# Antibody Fv design against a TACK group 4Fe-4S ferredoxin-type domain-containing protein

Target sequence: MEIWVVTFQSGKHLKLTFDASKCLGCRACQIACATQLFSSLNLRESGIRVNGLPFNSNASFCKQCREPACMDHCDLNAIYLSGGVVMIDYDSCAGCKVCVKACPYDAMFWHEEKNLPIKCNLCNGNPRCVEVCPTHALEVEEEW

Starting Fv, numbered sequentially along each chain: VH: QVQLQESGPGLVAPSQSLSITCTVSGFPLSIYVVNWVRQPPGKGLEWLGMISLEETTTYNSALKSRLSISKDNSKSQVFLKMNSLHTDDTARYYCARSVQKLMAYWGQGTTLTVSS VL: DIVLTQSPASLSASVGETVTITCRASGNINNYLAWYQQKQGKSPQLLVYSASNLVDGVPSRFSGSGSGTQYSLKINSLQPEDFGSYYCQHYDNSPRTFGGGTKLEIK

In silico complex, binder last:
Amino acid sequence: MEIWVVTFQSGKHLKLTFDASKCLGCRACQIACATQLFSSLNLRESGIRVNGLPFNSNASFCKQCREPACMDHCDLNAIYLSGGVVMIDYDSCAGCKVCVKACPYDAMFWHEEKNLPIKCNLCNGNPRCVEVCPTHALEVEEEW
Amino acid sequence: QVQLQESGPGLVAPSQSLSITCTVSGFPLSIYVVNWVRQPPGKGLEWLGMISLEETTTYNSALKSRLSISKDNSKSQVFLKMNSLHTDDTARYYCARSVQKLMAYWGQGTTLTVSS
Amino acid sequence: DIVLTQSPASLSASVGETVTITCRASGNINNYLAWYQQKQGKSPQLLVYSASNLVDGVPSRFSGSGSGTQYSLKINSLQPEDFGSYYCQHYDNSPRTFGGGTKLEIK
């Protein structure tokens, strides 16, 4: 008797990886991300946040979960999947902040002035933060 | 591996109360939504309610006055309580975890019989 | 609350036939409609979400379609393992509701 295992997300997923031992702490990735997401140089408008000392930093960014809890809790369906990337439709978002609380990695950030969530969207498969990282501490990885 | 397992009293008299426990594993109960669904013998599925972040609950409108859903994140348990039982409440009771607001993972269910 | 009217309530078919089950909603559910399969004595299993997207591992002979208030599940070239009960369910808002079910029996 065959048992049917239910999965929603199959095929290629892209995710960002970070090697702290290579990170200079320069924040070029945050500037590139803010520019892509909000046409801005404001580091608080970045979907990646790097903290700590050079070569001993940490980075917070969306893990592109296969079962995204943030989608489960968005009553207005503003969070959706597109090509294996978790995306936010800002036109549908009402600013309730539930998705910030739902993220187990604390990688859903909040824009206090615009009342909307901020997260990495992999720049639609071409992550600018990877391009600008001088030491390749950030890389994109494919998961199948 | 995501698993859910229901346990309950099996047989309860009318007018008394039901308490069914869903024990979960393989996911953090604090951030995922768990639903309760029942199925009377030979009949269809009926959604009873769900519990989500910060113990926020939503219930089936027709049964809301008799239902209470709660959870204990540290024990990985979700509880369904129903008051003032009738013989019409005889059913198999399931718990199910949501993914993308859909009931993707189901327990095996536990049968409740309400009889004198 | 959204009421889902599922038809037919029961259906007999032979292996190899194509069948269609319909689900009509009392209001627009914006393609937030799912289909579940339940074999006798087993828990329900999700087949289709967002009206037309197959869950991974579901055979391609299953297809969902529809929009607004009118939805359907089509099963091409029925196999012996396809017999059982089918339920539509909406998840556009709360509360969720299920359709009444369709029992698909071997002829």
């Amino acid at each position: 008797m065959e048992i049917w295992v239910v999965t929603f997300q199959s095929g290629k997923h892209l995710k960002l990886t970070f090697d702290a031992s290579k990170c200079l702490g320069c924040r070029a990735c945050q500037i590139a991300c803010a520019t892509q997401l909000f046409s801005s140089l404001n580091l608080r408008e970045s979907g990646i946040r790097v903290n700590g000392l050079p070569f001993n930093s940490n980075a917070s960014f969306c893990k592109q979960c296969r079962e995204p809890a943030c989608m489960d809790h968005c009553d207005l369906n503003a969070i959706y999947l597109s090509g294996g990337v978790v995306m936010i439709d800002y036109d549908s978002c009402a600013g309730c902040k539930v998705c910030v609380k739902a993220c187990p990695y604390d990688a859903m950030f909040w824009h206090e002035e615009k009342n909307l969530p901020i997260k990495c969207n992999l720049c639609n498969g071409n992550p600018r933060c990877v391009e600008v990282c001088p030491t390749h501490a950030l890389e994109v990885e494919e998961e199948w | 591996q995501v698993q859910l397992q229901e346990s309950g009293p099996g047989l309860v008299a009318p007018s008394q109360s039901l308490s069914i426990t869903c024990t979960v594993s393989g996911f953090p109960l604090s951030i995922y939504v768990v639903n309760w669904v029942r199925q009377p013998p030979g009949k269809g599925l009926e959604w009873l309610g769900m519990i989500s972040l910060e113990e926020t609950t939503t219930y089936n409108s027709a049964l809301k006055s008799r239902l209470s859903i709660s959870k204990d994140n540290s024990k990985s348990q979700v509880f369904l309580k129903m008051n003032s039982l009738h013989t019409d409440d005889t059913a198999r009771y399931y718990c199910a975890r949501s993914v993308q607001k859909l009931m993707a993972y189901w327990g095996q269910g536990t049968t409740l019989t309400v009889s004198s | 609350d959204i009421v889902l009217t599922q038809s037919p309530a029961s259906l007999s078919a032979s292996v190899g036939e194509t069948v269609t089950i319909t689900c009509r909603a009392s209001g627009n559910i914006n393609n937030y409609l799912a289909w579940y399969q339940q074999k006798q004595g087993k828990s329900p299993q999700l087949l289709v979400y967002s009206a037309s997207n197959l869950v991974d591992g579901v055979p391609s002979r299953f297809s969902g379609s529809g929009s607004g208030t009118q939805y359907s599940l089509k099963i091409n070239s029925l196999q012996p393992e396809d017999f059982g009960s089918y339920y539509c369910q909406h998840y556009d808002n709360s509360p969720r509701t299920f359709g009444g079910g369709t029992k698909l029996e071997i002829k």

All structures here are modelled, and every binding outcome is a prediction drawn from them, not a measurement.

## Heavy CDR3 and its neighbours

The first step mutates heavy S to G at position 98 and L to F at position 102. Predicted effect on affinity: strongly detrimental. In the starting design, our first baseline, S98 grazes target D72 and L102 rests against target F8. The variant cannot be placed reliably, so a loop loosened by glycine or crowded by the new ring is only a guess.

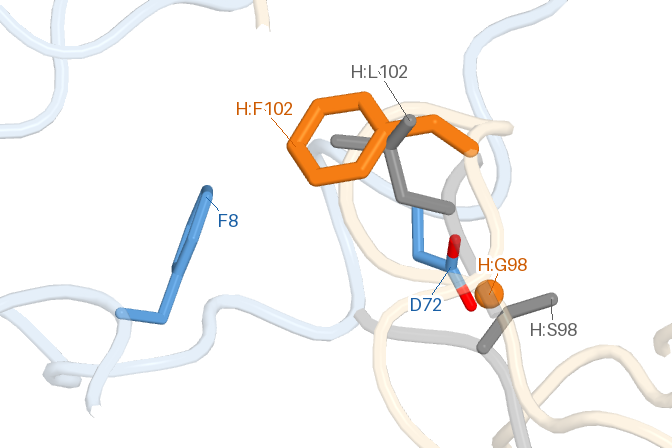
Heavy S98G and L102F near target F8 and D72, with old side chains gray, new ones orange and target residues blue. Here and below, any dashes link polar atoms that lie close in one sampled model; the text counts only contacts that most of the models share.

With heavy Y to S at position 32 and V to L at position 99, our model estimates much weaker binding. Y32 hydrogen-bonds to the target E67 backbone and touches A69, while V99 lies against target F8 and E67. No dependable pose emerges to show which mutation is responsible.

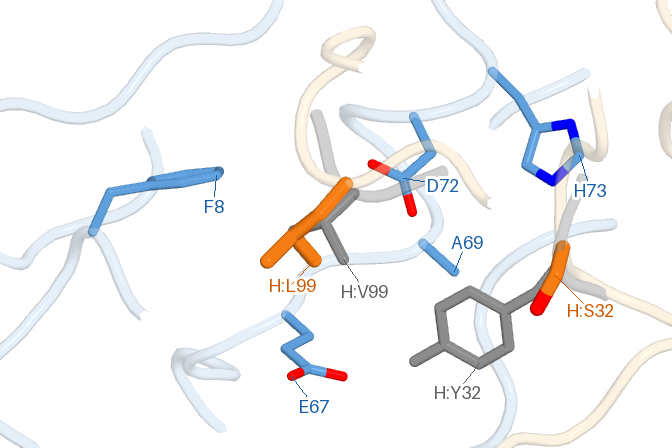
Heavy Y32S and V99L with target F8, E67 and A69.

Heavy S to T at position 98 with A to I at position 104 is likely beneficial for binding. T98 hydrogen-bonds to target D72, which serine only brushed, perhaps because branching steadies the hydroxyl. I104 keeps alanine's contact with target F8 and offers the ring more nonpolar surface. Either could help, and both enter the baseline.

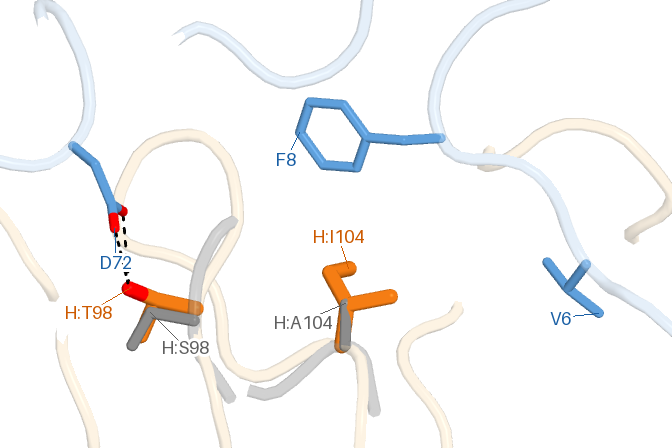
Heavy S98T and A104I with target V6, F8 and D72.

Per the model, binding after heavy L to Y at position 102 and light D to Y at position 92 moves downward. Y102 still meets target F8, but light L46 and Y49 lose it, suggesting that the larger ring disrupts the cluster. Light Y92 keeps a backbone hydrogen bond to target N77 but loses the one made by aspartate's side chain.

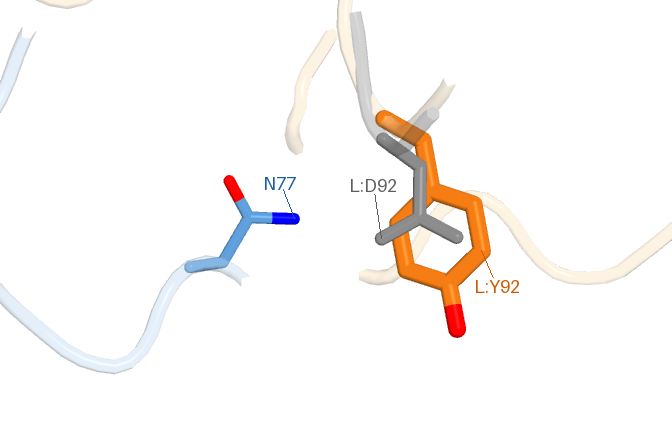
Light D92Y beside target N77.

Heavy S to A at position 52 with V to N at position 99 is predicted to strengthen binding. The direct contacts do not explain this: position 52 still skims target H73, and 99 still touches target F8 and E67. Elsewhere, heavy Q100 gains a hydrogen bond to target Q9, light Q45 reaches target V6, and heavy L53 replaces I31 as the backbone partner of target H73. Both mutations are carried forward.

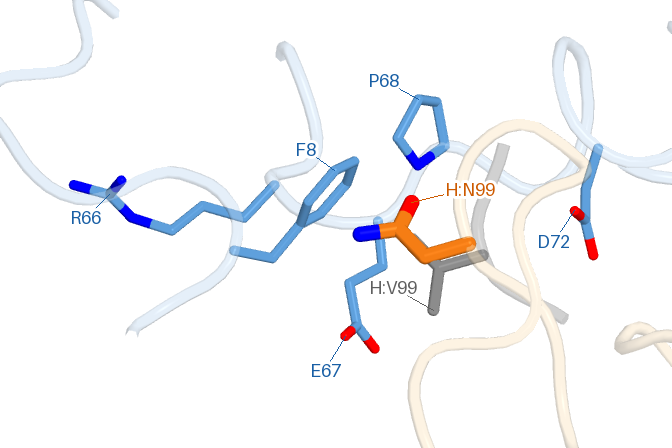
Heavy V99N with target F8, E67 and D72.

## Around target N77, E67 and the N-terminal segment

Next come heavy I to M at position 31 and light D to T at position 92. Expected effect on affinity: detrimental. Position 31 trades target P104 for A102, and heavy Y32 slips off target A69. Like tyrosine, threonine at light 92 retains only the backbone bond to target N77, hinting that aspartate's carboxylate is useful.

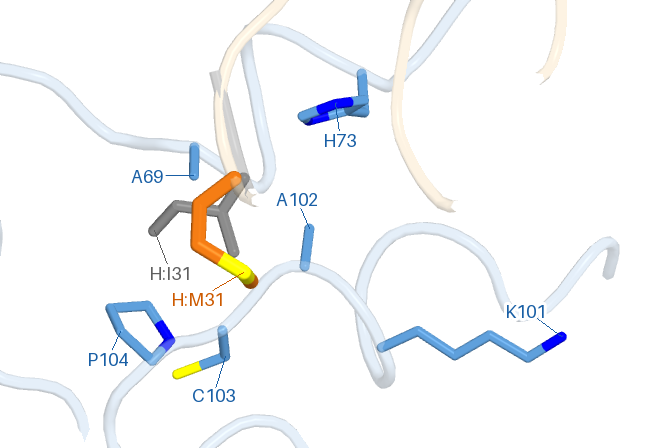
Heavy I31M with target A69, A102 and P104.

For heavy K to R at position 101 and I to N at position 104, our model estimates sharply diminished binding. Arginine keeps lysine's bonds to target D72, C74 and N77 and adds a salt bridge to D75. However, N104 leaves target F8 to bond with the V6 backbone, and hydrogen bonds to target Q9 disappear. Losing nonpolar cover on F8 may outweigh the new polar contacts.

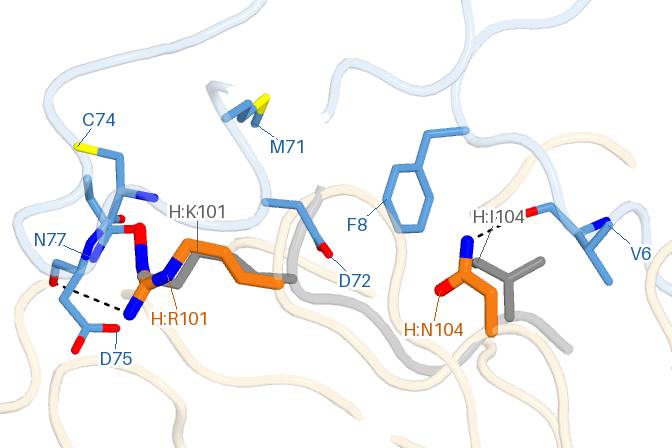
Heavy K101R and I104N with target V6, F8, D72, D75 and N77.

Heavy Y to F at position 105, with light Y to F at position 32 and Y to R at position 91, is likely very detrimental to binding. Lacking a hydroxyl, F105 touches target E67 but cannot hydrogen-bond to it. Light F32 stays against target N77, while R91 loses tyrosine's faint contact there. Light-chain contacts with target W4, V6 and Q9 also drop away, so the damage may be shared.

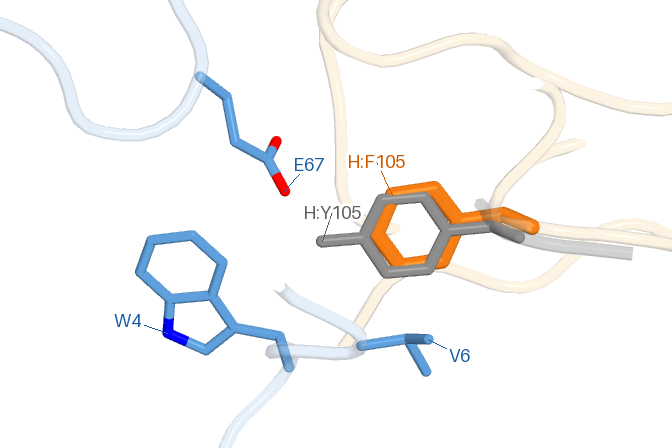
Heavy Y105F with target W4, V6 and E67.

Per the model, heavy I to K at position 31 with light D to Y at position 56 sends binding steeply downward. I31 rests on target P104, and D56 hydrogen-bonds to target T7 and S10. A bulky ring may suit that polar site poorly, but the pose is too uncertain to tell.

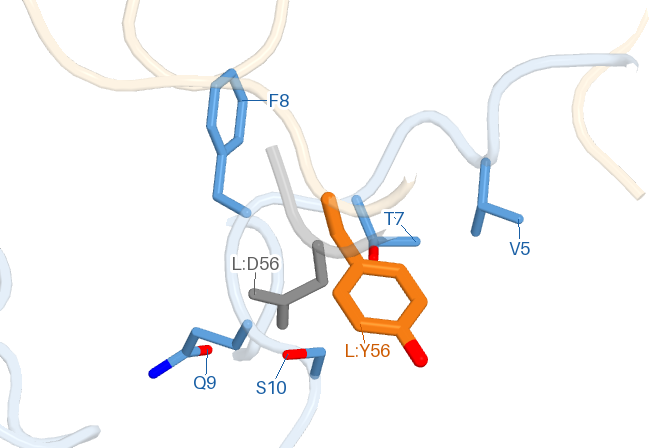
Light D56Y with target T7, Q9 and S10.

Heavy I to A at position 104 with light Y to N at position 32 is predicted to weaken binding. Both side chains shrink and nearly lose their partners, target F8 and N77 respectively. Heavy Q100 also loses its bond to target Q9. This fits a preference for nonpolar bulk at 104 without isolating it.

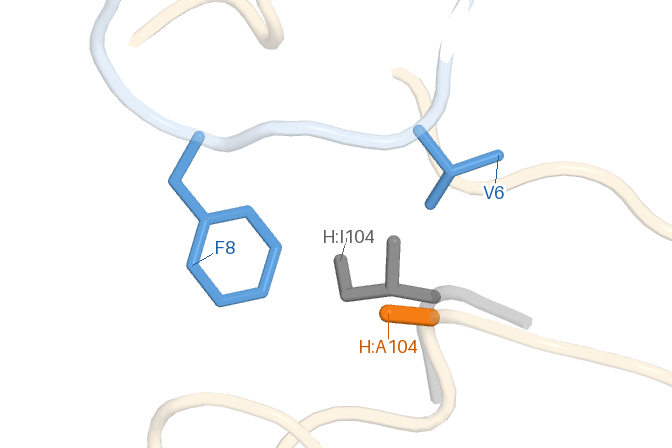
Heavy I104A with target V6 and F8.

## The target's E67–N77 stretch and its flanks

This step takes heavy Y to N at position 32 and L to R at position 102. Computed effect on affinity: strongly detrimental. N32 gives up target E67 and A69 for a glancing contact with H73. R102 leaves target F8, as does heavy Q100, suggesting that a charge fits poorly in this nonpolar cluster.

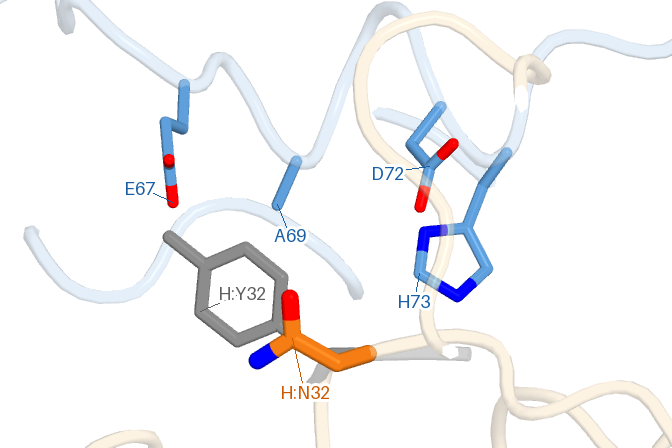
Heavy Y32N with target E67, A69 and H73.

With heavy T to K at position 98, heavy K to H at position 101 and light D to E at position 56, our model estimates far weaker binding. All three original residues hydrogen-bond to the target: T98 to D72, K101 to D72, C74 and N77, and D56 to T7 and S10. Their replacements yield no trustworthy complex, leaving the cause unresolved.

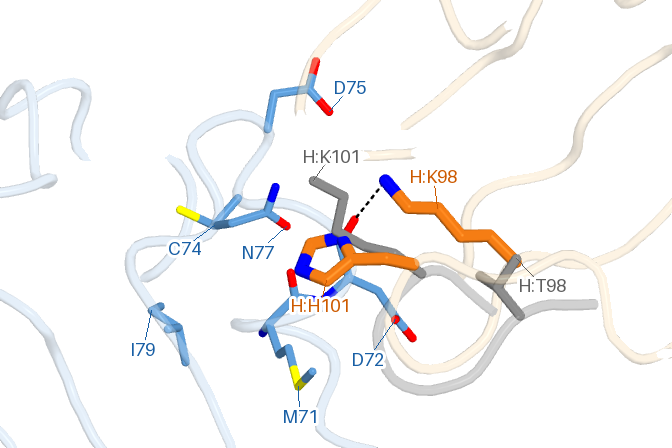
Heavy T98K and K101H with target D72, C74 and N77.

Heavy Y to K at position 32 with T to S at position 98 is likely very harmful to binding. Lysine preserves the bond to the target E67 backbone, though not the ring's wider contact with E67 and A69. Serine loses the bond to target D72, consistent with a role for threonine.

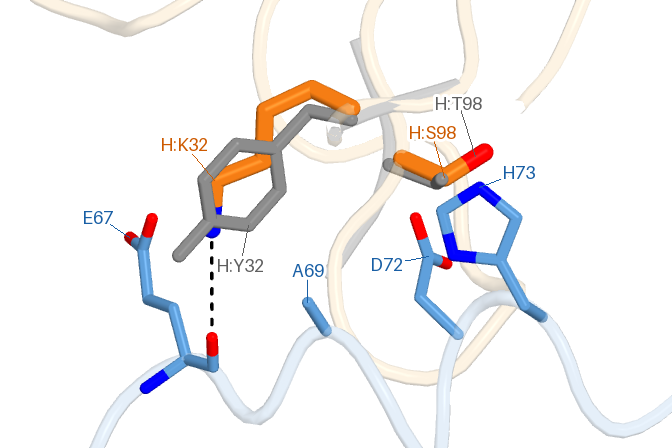
Heavy Y32K and T98S with target E67, A69 and D72.

Per the model, binding after heavy Y to H at position 32, heavy T to K at position 56 and light P to T at position 95 moves upward. H32 only grazes target E67, D72 and H73, so tyrosine's hydrogen bond appears dispensable. K56 forms a salt bridge with target D75 where threonine had no lasting contact. Light 95 stays off the target, but nearby N93 gains a backbone bond to D75. Engaging D75 plausibly helps, though no mutation is tested alone, and all three join the baseline.

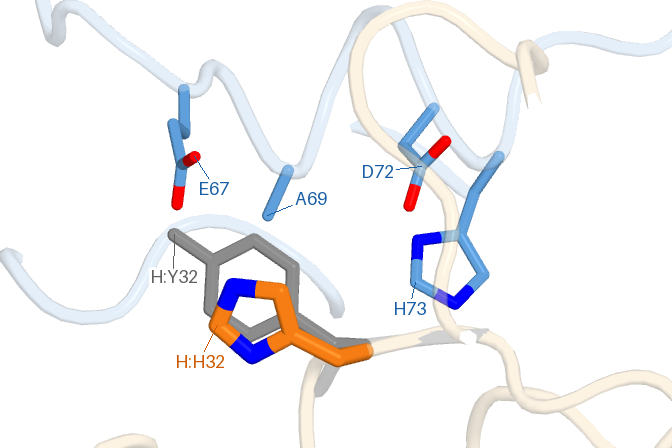
Heavy Y32H with target E67, D72 and H73.

Heavy K to L at position 101 with light Y to S at position 32 is predicted to weaken binding greatly. Leucine cannot reproduce lysine's side-chain bonds around target C74, D75 and N77, and serine lacks the ring that leans on N77. Without a credible pose, this explanation remains tentative.

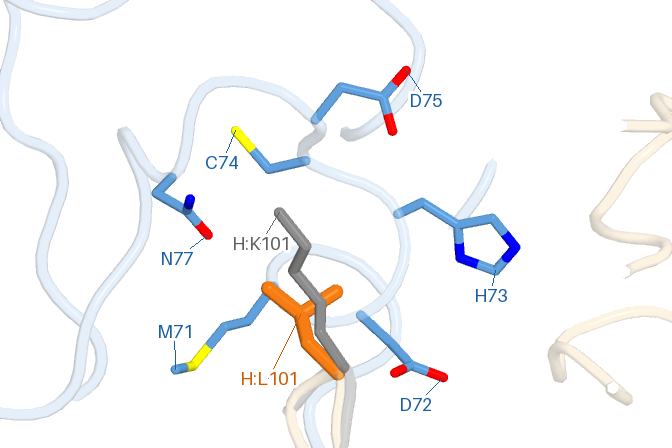
Heavy K101L, overlaid on the baseline pose, with target D72, C74, D75 and N77.

Next are heavy L to Y at position 53, heavy Y to L at position 105 and light S to W at position 94. Expected effect on affinity: strongly detrimental. L53 nestles among target H73, K101 and A102, Y105 bonds to target E67, and S94 skims target D75. The larger rings may crowd the interface, but the variant's placement is too doubtful to say.

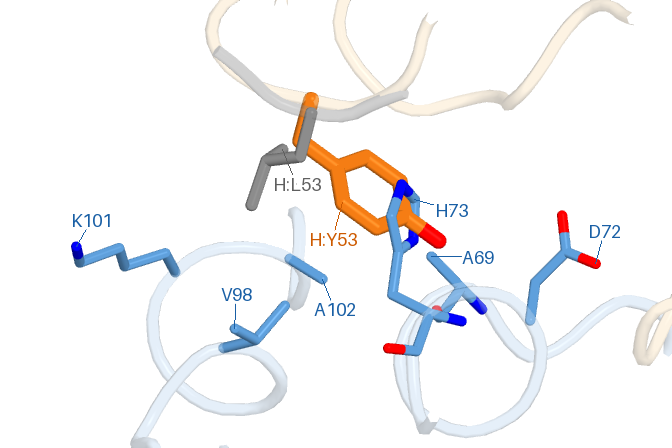
Heavy L53Y, overlaid on the baseline pose, with target H73, K101 and A102.

## The whole interface

The best design carries heavy Y32H, S52A, T56K, S98T, V99N and A104I, plus light P95T. It has a confidently modelled interface and is predicted to bind far better than the starting Fv.

Final sequence: VH: QVQLQESGPGLVAPSQSLSITCTVSGFPLSIHVVNWVRQPPGKGLEWLGMIALEEKTTYNSALKSRLSISKDNSKSQVFLKMNSLHTDDTARYYCARTNQKLMIYWGQGTTLTVSS VL: DIVLTQSPASLSASVGETVTITCRASGNINNYLAWYQQKQGKSPQLLVYSASNLVDGVPSRFSGSGSGTQYSLKINSLQPEDFGSYYCQHYDNSTRTFGGGTKLEIK

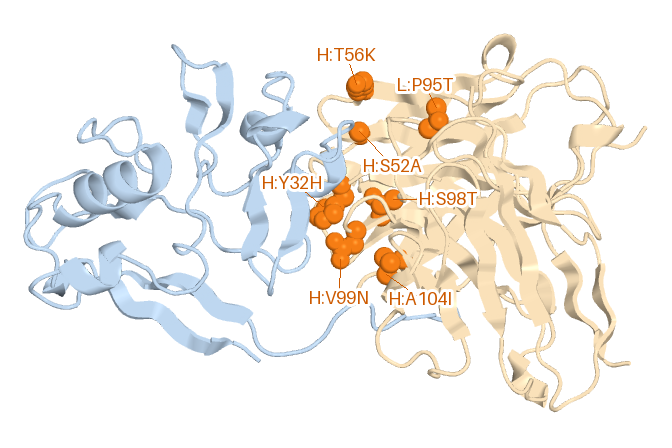
The final complex, with the target pale blue, the binder pale orange and side chains that differ from the start as orange spheres.

Because mutations always come in groups, single-position preferences are inferences. The predictions favor nonpolar cover for target F8, from heavy L102 and I104 alongside light L46 and Y49. Heavy I31 and L53 supply similar aliphatic contacts around target A69, H73, A102 and P104.

They also favor well-placed polar partners: heavy R97 and Y105 for target E67, heavy T98 for D72, heavy K56 for D75, and acidic heavy E54 for target K101. Heavy K101 ties together the target's D72–N77 stretch, helped at N77 by light Y32 and D92, while light D56 holds target S10.

The predictions argue against aromatic or charged residues at heavy 102, small or polar ones at heavy 104, and replacing heavy T98, heavy K101, light D56 or light D92. An added salt bridge does not appear to compensate for uncovering target F8.